# Reviewing a minibinder against a peptidase S74 domain-containing protein

The binder covers a largely hydrophobic patch of strands, its bordering loops with their charged residues, and one side of a long helix. This surface belongs to a peptidase S74 domain-containing protein from Candidatus Lokiarchaeota archaeon. All structures and outcomes here come from computation, with no experimental measurement.

Target sequence, possibly a single domain: MVNNQSFIERTFRCNICNKTHIVKLNKSLIEGRTKFPFPYVFLHDKIHESNYDELLTILYIDKNLQIRHSEVQVMDYDSIFSKEQVVAMMRPLLEEINILRTEVESLKTQLISLKKK

Starting binder, 92 residues in three helices: SNNEKLIKKLQKKISAASAKYLAKLQAMIDKIVASGKNSDDEVDEVEREYEVQVQLFELMVNAKSAKRFFALYKVLSKRMDKQEAKLKKMLS

Structure prediction before any mutation:
């Protein structure tokens, strides 16, 4: 059985590092996709600076595994959080889920009422 | 140590909550597609952002440090707000 683990090297320009970087893209990334370009998200290291930080990178990859666009951003690592701060940061995600669940139940109730007429 | 236990607990909660949240976002996108009122480029943009968020949640759930976990959450939170606002506008 042939192993379908094959890679192609591509380059992208990082305006934060002010350098061109090499990334290995698995050719399987395009399998089953019908819409391009698609995002590929990972963390890459700053090579240019003495203070070694990770950068969040989003590559937009076409059907030929070419990189059409990249977004690179510095992540904010400066925070130390209390338990209360962590809960507050997570609350919007949990609340959005609850709001959507409540909206579904309200619509189901309205539909039942309309069918009785 | 306590922070590590808190992070692991939050990662379990995020894994479960993210699946439900992403399913709701997908449902909103499905309604937008079905409406036929938006250009292919507009639909493609929101679908690409959805996939970015899927991958950001995965990085966050697998983060090995509290610093990385919270840094990823800050990025994700801003993107969630922007995406939700855009999807709601497209549905209105």
């Amino acid at each position: 059985m042939v192993n379908n683990q094959s890679f192609i090297e591509r380059t992208f320009r990082c305006n934060i590092c002010n350098k061109t970087h090499i990334v290995k893209l698995n050719k399987s990334l395009i399998e089953g996709r019908t819409k391009f370009p698609f995002p590929y998200v990972f963390l890459h290291d700053k090579i240019h600076e003495s203070n070694y930080d990770e950068l969040l990178t989003i590559l937009y990859i076409d059907k030929n595994l070419q990189i059409r666009h990249s977004e690179v951003q510095v992540m904010d690592y400066d925070s130390i959080f209390s338990k209360e701060q962590v809960v507050a940061m997570m609350r919007p995600l949990l609340e959005e889920i609850n709001i959507l669940r409540t909206e579904v139940e309200s619509l189901k109730t309205q539909l039942i009422s309309l069918k009785k007429k | 140590s306590n922070n590590e236990k808190l992070i692991k607990k939050l990662q379990k909660k995020i894994s479960a909550a993210s699946a439900k949240y992403l399913a709701k976002l997908q449902a909103m996108i499905d309604k937008i597609v079905a409406s036929g009122k938006n250009s292919d480029d507009e639909v493609d943009e929101v679908e690409r952002e959805y996939e970015v968020q899927v991958q950001l949640f995965e990085l966050m759930v697998n983060a090995k440090s509290a610093k990385r976990f919270f840094a990823l959450y800050k990025v994700l939170s801003k993107r969630m707000d922007k995406q939700e606002a855009k999807l709601k506008k497209m549905l209105s």

Each design modifies the template, meaning the best design so far. Substitutions carry forward only when a design becomes the template.

## Q55I and L59N

In binder helix 2, Q55 hydrogen-bonds to the backbone of target P39 and V41, while L59 grazes target V41, F42 and L56. Computed binding drops sharply. I55 still touches target V41, N59 has no stable partner, and the binder shifts. Isoleucine's side chain cannot make those hydrogen bonds, a likely cost, though either substitution may be responsible.

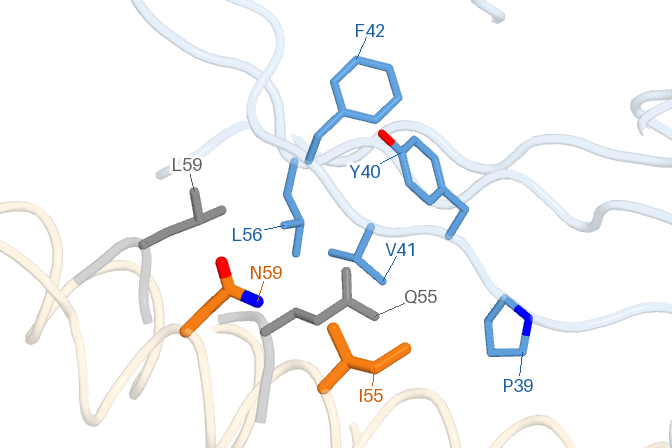
Q55I and L59N near target P39, V41, F42 and L56, with old side chains gray, new ones orange and target residues blue. Dashes in these pictures mark polar contacts in a single prediction; only those that persist from model to model count as bonds in the text.

## E51I and R68I

Binder E51 in helix 2 and R68 in helix 3 form salt bridges with target R33 and E54, respectively. The score is essentially unchanged. I51 retains packing against target P39, while I68 only skims the surface, suggesting that neither bridge is essential here.

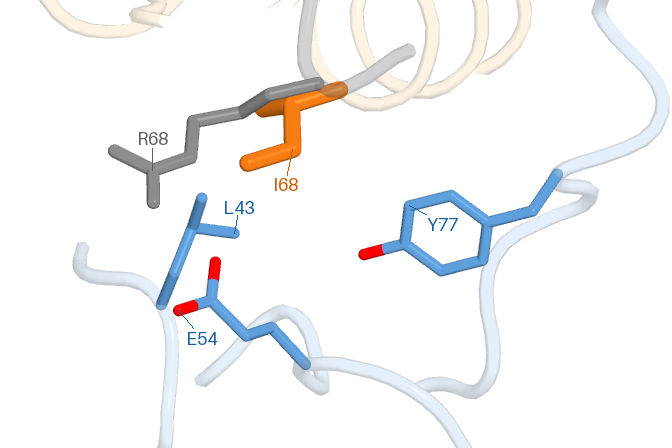
R68I beside target L43, E54 and Y77.

## Y21W and R48M

Binder Y21 in helix 1 rests on target I97, and R48 in helix 2 on target P37 and Y60. Predicted binding holds level. W21 only brushes target E96. M48 keeps both of arginine's partners, so this position may need a long side chain more than a charge.

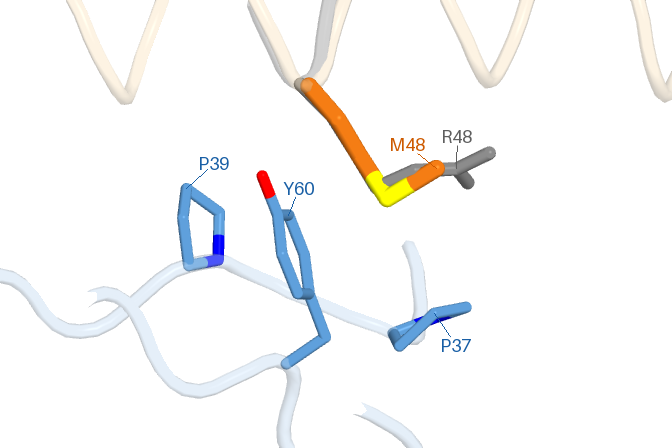
R48M with target P37, P39 and Y60.

## E51D and L59M

Binder E51 pairs with target R33, while L59 scarcely reaches the strands. The modelled interaction is about as strong as before. D51 preserves the salt bridge and M59 settles against target V41, F42 and L43, but the added packing brings no evident net benefit.

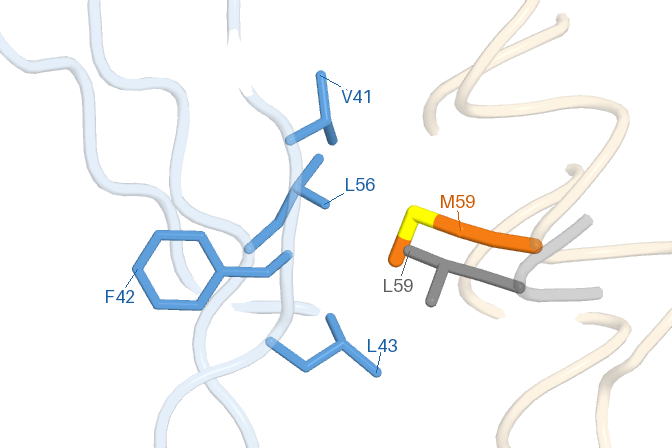
L59M near target V41, F42, L43 and L56.

## L72W

Binder L72 in helix 3 lies against target M75. With tryptophan, the design is a far poorer predicted binder. It cannot be placed reliably on the target, so its contacts are unknown; the large ring probably does not fit.

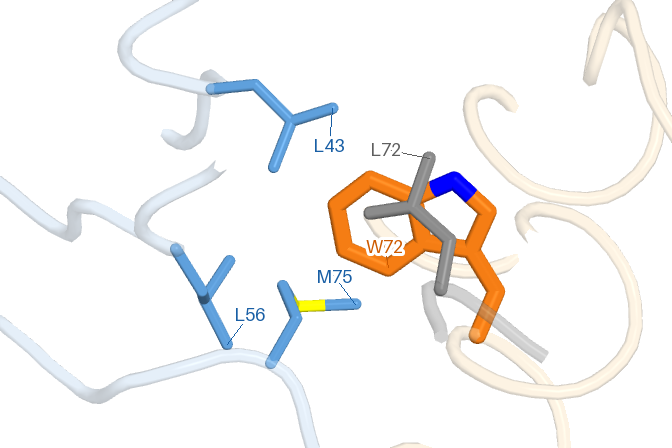
L72W with target L43, L56 and M75.

## V43I and F70Y

Binder V43 in helix 2 grazes target K35, and F70 in helix 3 contacts target F81, V86 and M89. Computed binding hardly moves. I43 makes no lasting contact, and Y70 keeps target F81 and M89, perhaps enough to preserve the aromatic ring's role.

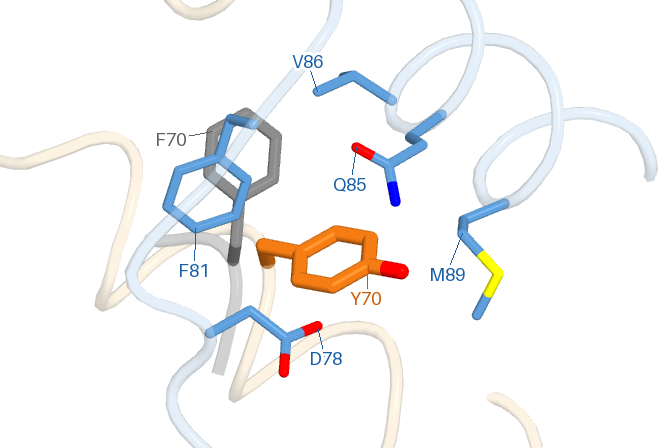
F70Y beside target F81, V86 and M89.

## V52I and A66D

Binder V52 in helix 2 sits on target P39 and I58, while A66 in helix 3 has no regular partner. This design is a better predicted binder and becomes the template. I52 also reaches target V41, whereas D66 stays unengaged. Fuller packing on the hydrophobic strands is a plausible cause, but the substitutions are not tested separately.

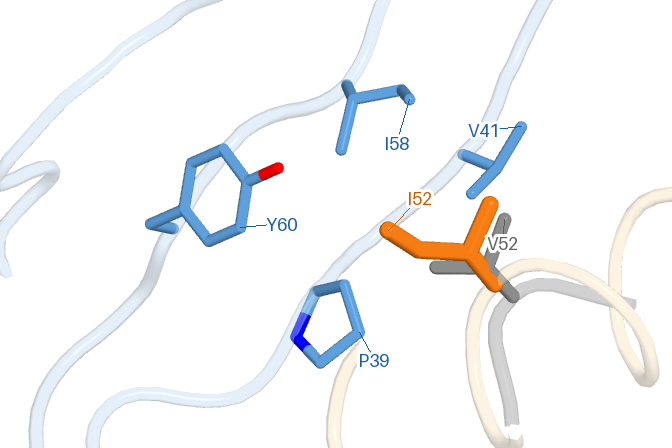
V52I among target P39, V41, I58 and Y60.

## F70Y

In the new template, binder F70 touches target F81 and V86. Tyrosine, now introduced alone, is inferior by the score. Y70 holds only target F81, the pose moves, and binder K74 and V75 lose some packing. Given the earlier neutral result, tolerance of the hydroxyl seems to depend on the surrounding sequence.

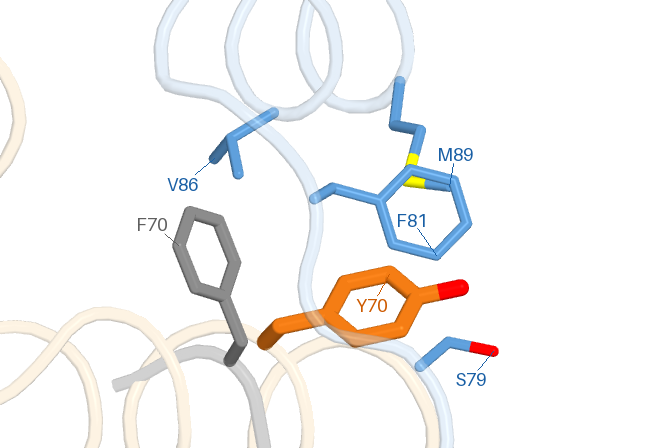
F70Y near target S79, F81, V86 and M89.

## Y21K and F70W

Binder Y21 now lies against target L93 and E96, and F70 against target F81 and V86. The modelled interaction gets stronger, making this the template. W70 contacts target F81 and M89, while K21 has no settled partner. The binder repositions, bringing its L10 onto target L93 and its K13 into a salt bridge with target E96, so the gain may be indirect.

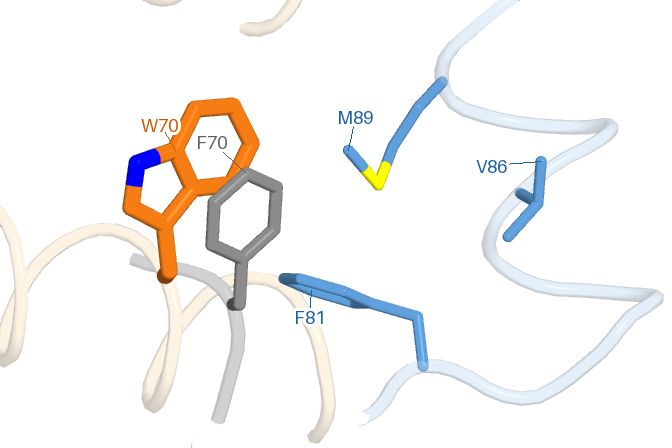
F70W with target F81, V86 and M89.

## K13F

Binder K13 in helix 1 touches target P92 and pairs with target E96. Phenylalanine leaves computed binding about the same. F13 covers target P92, L93 and E96, while binder L10 loses target L93. The new packing may simply offset what is lost.

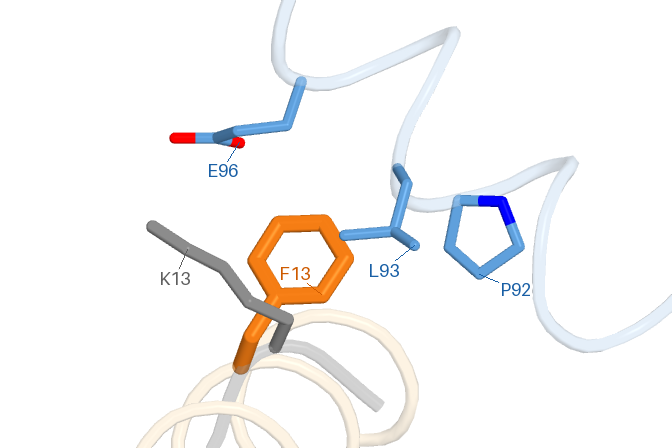
K13F beside target P92, L93 and E96.

## W70F

Binder W70 leans on target F81 and M89. With phenylalanine restored, computed binding goes up, and this design becomes the template. F70 meets target S79 and F81, and the pose shifts so that binder L6, K9 and L10 gain target K83, M90 and V86, respectively. The smaller ring may let helix 1 seat better. Only Y21K separates this design from the V52I/A66D template, which isolates it as beneficial in this background.

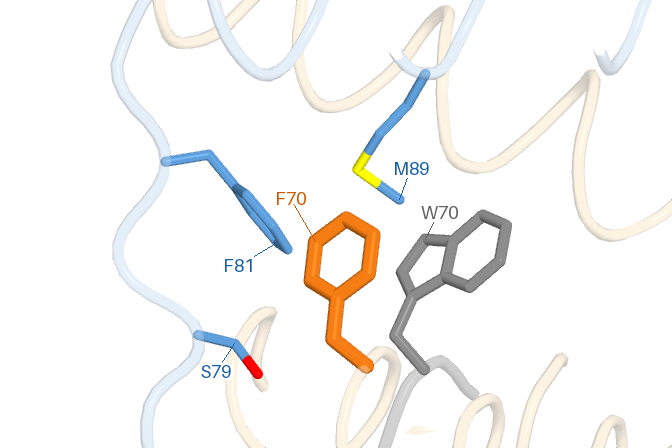
W70F near target S79, F81 and M89.

## I7Q and K74H

Binder I7 in helix 1 skims target F81 and V86, while K74 in helix 3 forms salt bridges with target D76 and D78. The modelled interaction weakens. Q7 touches target I80 and hydrogen-bonds to the backbone of target F81, but H74 disengages. Histidine is shorter and mostly neutral, so it probably suits this acidic loop less well.

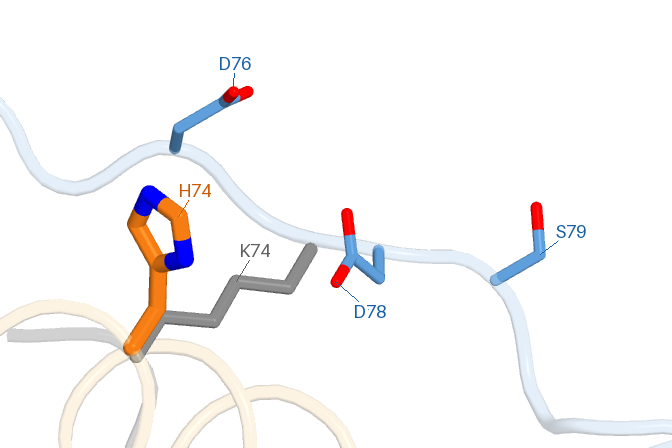
K74H with target D76, D78 and S79.

## I7L and L72M

Binder I7 has only glancing contacts, and L72 rests on target M75. The result is a poorer predicted binder. L7 finds no stable partner, and although M72 adds target L43, the binder shifts and its L6, K9 and L10 lose their recently gained contacts. That loss may outweigh the added packing.

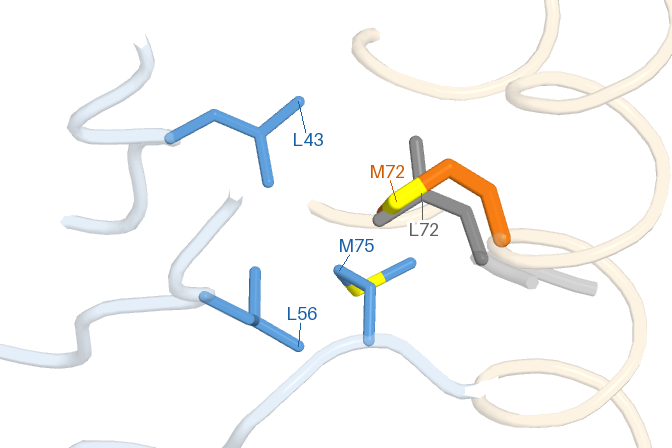
L72M beside target L43, L56 and M75.

## K31E and A71S

Binder K31 in helix 1 hydrogen-bonds to target Q110 and touches target L114; A71 in helix 3 nestles against target M75 and Y77. This design is far inferior by the score. E31 loses contact, and binder D30 leaves target L111. S71 keeps its partners and hydrogen-bonds to the backbone of target D76, yet binder K74 and V75 lose packing. Either disturbance could explain the drop.

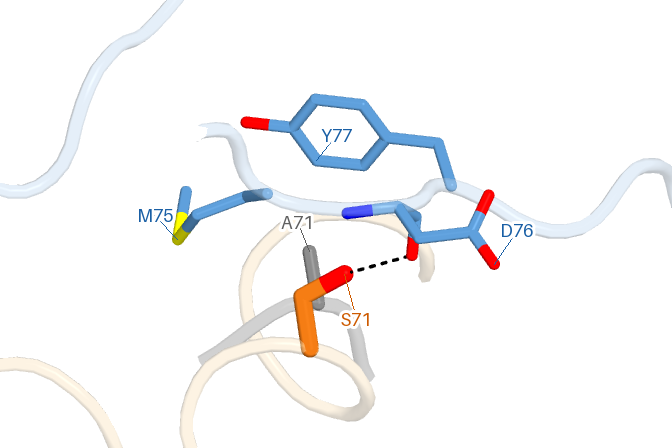
A71S among target M75, D76 and Y77.

## A17G

Binder A17 in helix 1 sets its methyl group against target I97. Computed binding falls steeply. G17 makes no dependable contact, the pose shifts, and binder L6, K9 and L10 lose contacts too. Glycine likely both removes useful packing and destabilizes the helix.

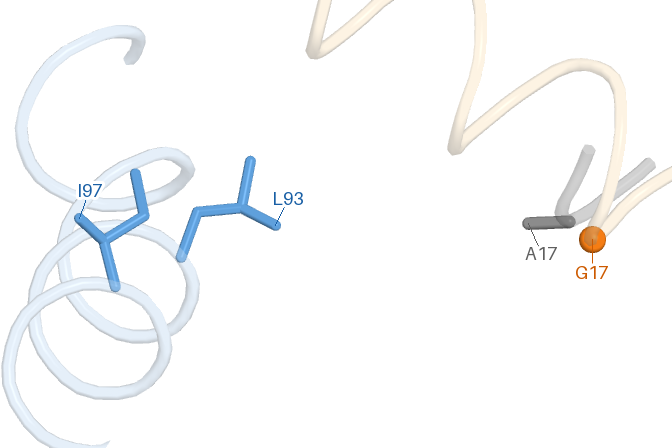
A17G near target L93 and I97.

## K13F and R68H

Binder K13 now stretches across target M90, L93 and L94, while R68 touches target L43 and pairs with target E54. The modelled interaction gets weaker. F13 contacts target P92 and L93; H68 hydrogen-bonds to target E54 and meets target Y77. Both positions tolerate changes in earlier templates, so the cost may lie in disturbing this pose, as the start of binder helix 1 again loses contacts.

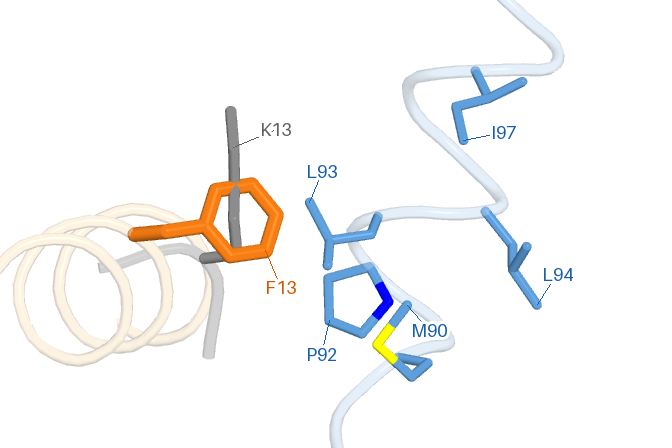
K13F with target M90, P92, L93 and L94.

## N2P and V75K

Binder N2, at the start of helix 1, has no consistent contact, while V75 in helix 3 sits against target L56 and M75. Computed binding goes down. P2 remains unengaged, and K75 keeps target L56 while hydrogen-bonding to target Q73 and the backbone of target V74. A charge at this hydrophobic site may cost more than those bonds return, though proline could also contribute.

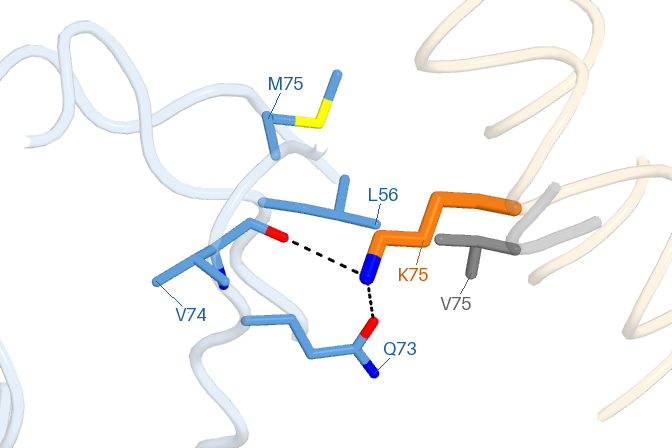
V75K beside target L56, Q73, V74 and M75.

## Y21K, V52I and A66D together

The best design comes from the W70F step and retains these three substitutions. It is a far better predicted binder than the start, with a confidently modelled interface.

Final sequence: SNNEKLIKKLQKKISAASAKKLAKLQAMIDKIVASGKNSDDEVDEVEREYEIQVQLFELMVNAKSDKRFFALYKVLSKRMDKQEAKLKKMLS

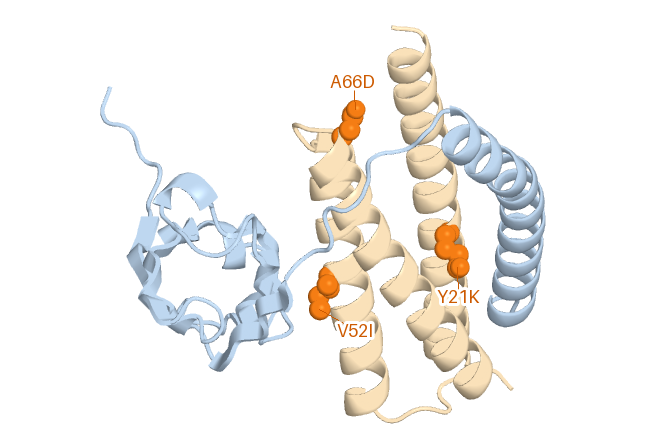
The final complex, with the target pale blue, the binder pale orange and side chains that differ from the start as orange spheres.

The predictions favor a binder whose helix 1 follows the target helix from K83 to L114. Binder L6, L10, I14 and A17 supply hydrophobic packing, supported by the long side chains of K13, K21 and K31. K21, now against target L100, is preferred to tyrosine.

On the strands, the favored arrangement has a branched hydrophobic residue at binder I52 and an amide at Q55 that hydrogen-bonds to the target backbone. In binder helix 3, it has phenylalanine at 70, compact nonpolar A71, L72 and V75 around target M75, and lysine at 74 facing target D76 and D78. Several of these preferences rest on paired substitutions and remain tentative. Binder positions 48 and 51 appear tolerant, at least in the starting design.

The predictions argue most clearly against glycine at binder position 17 and tryptophan at 72. They also disfavor giving up the Q55 hydrogen bonds, or gaining a local contact at the price of unseating helix 1.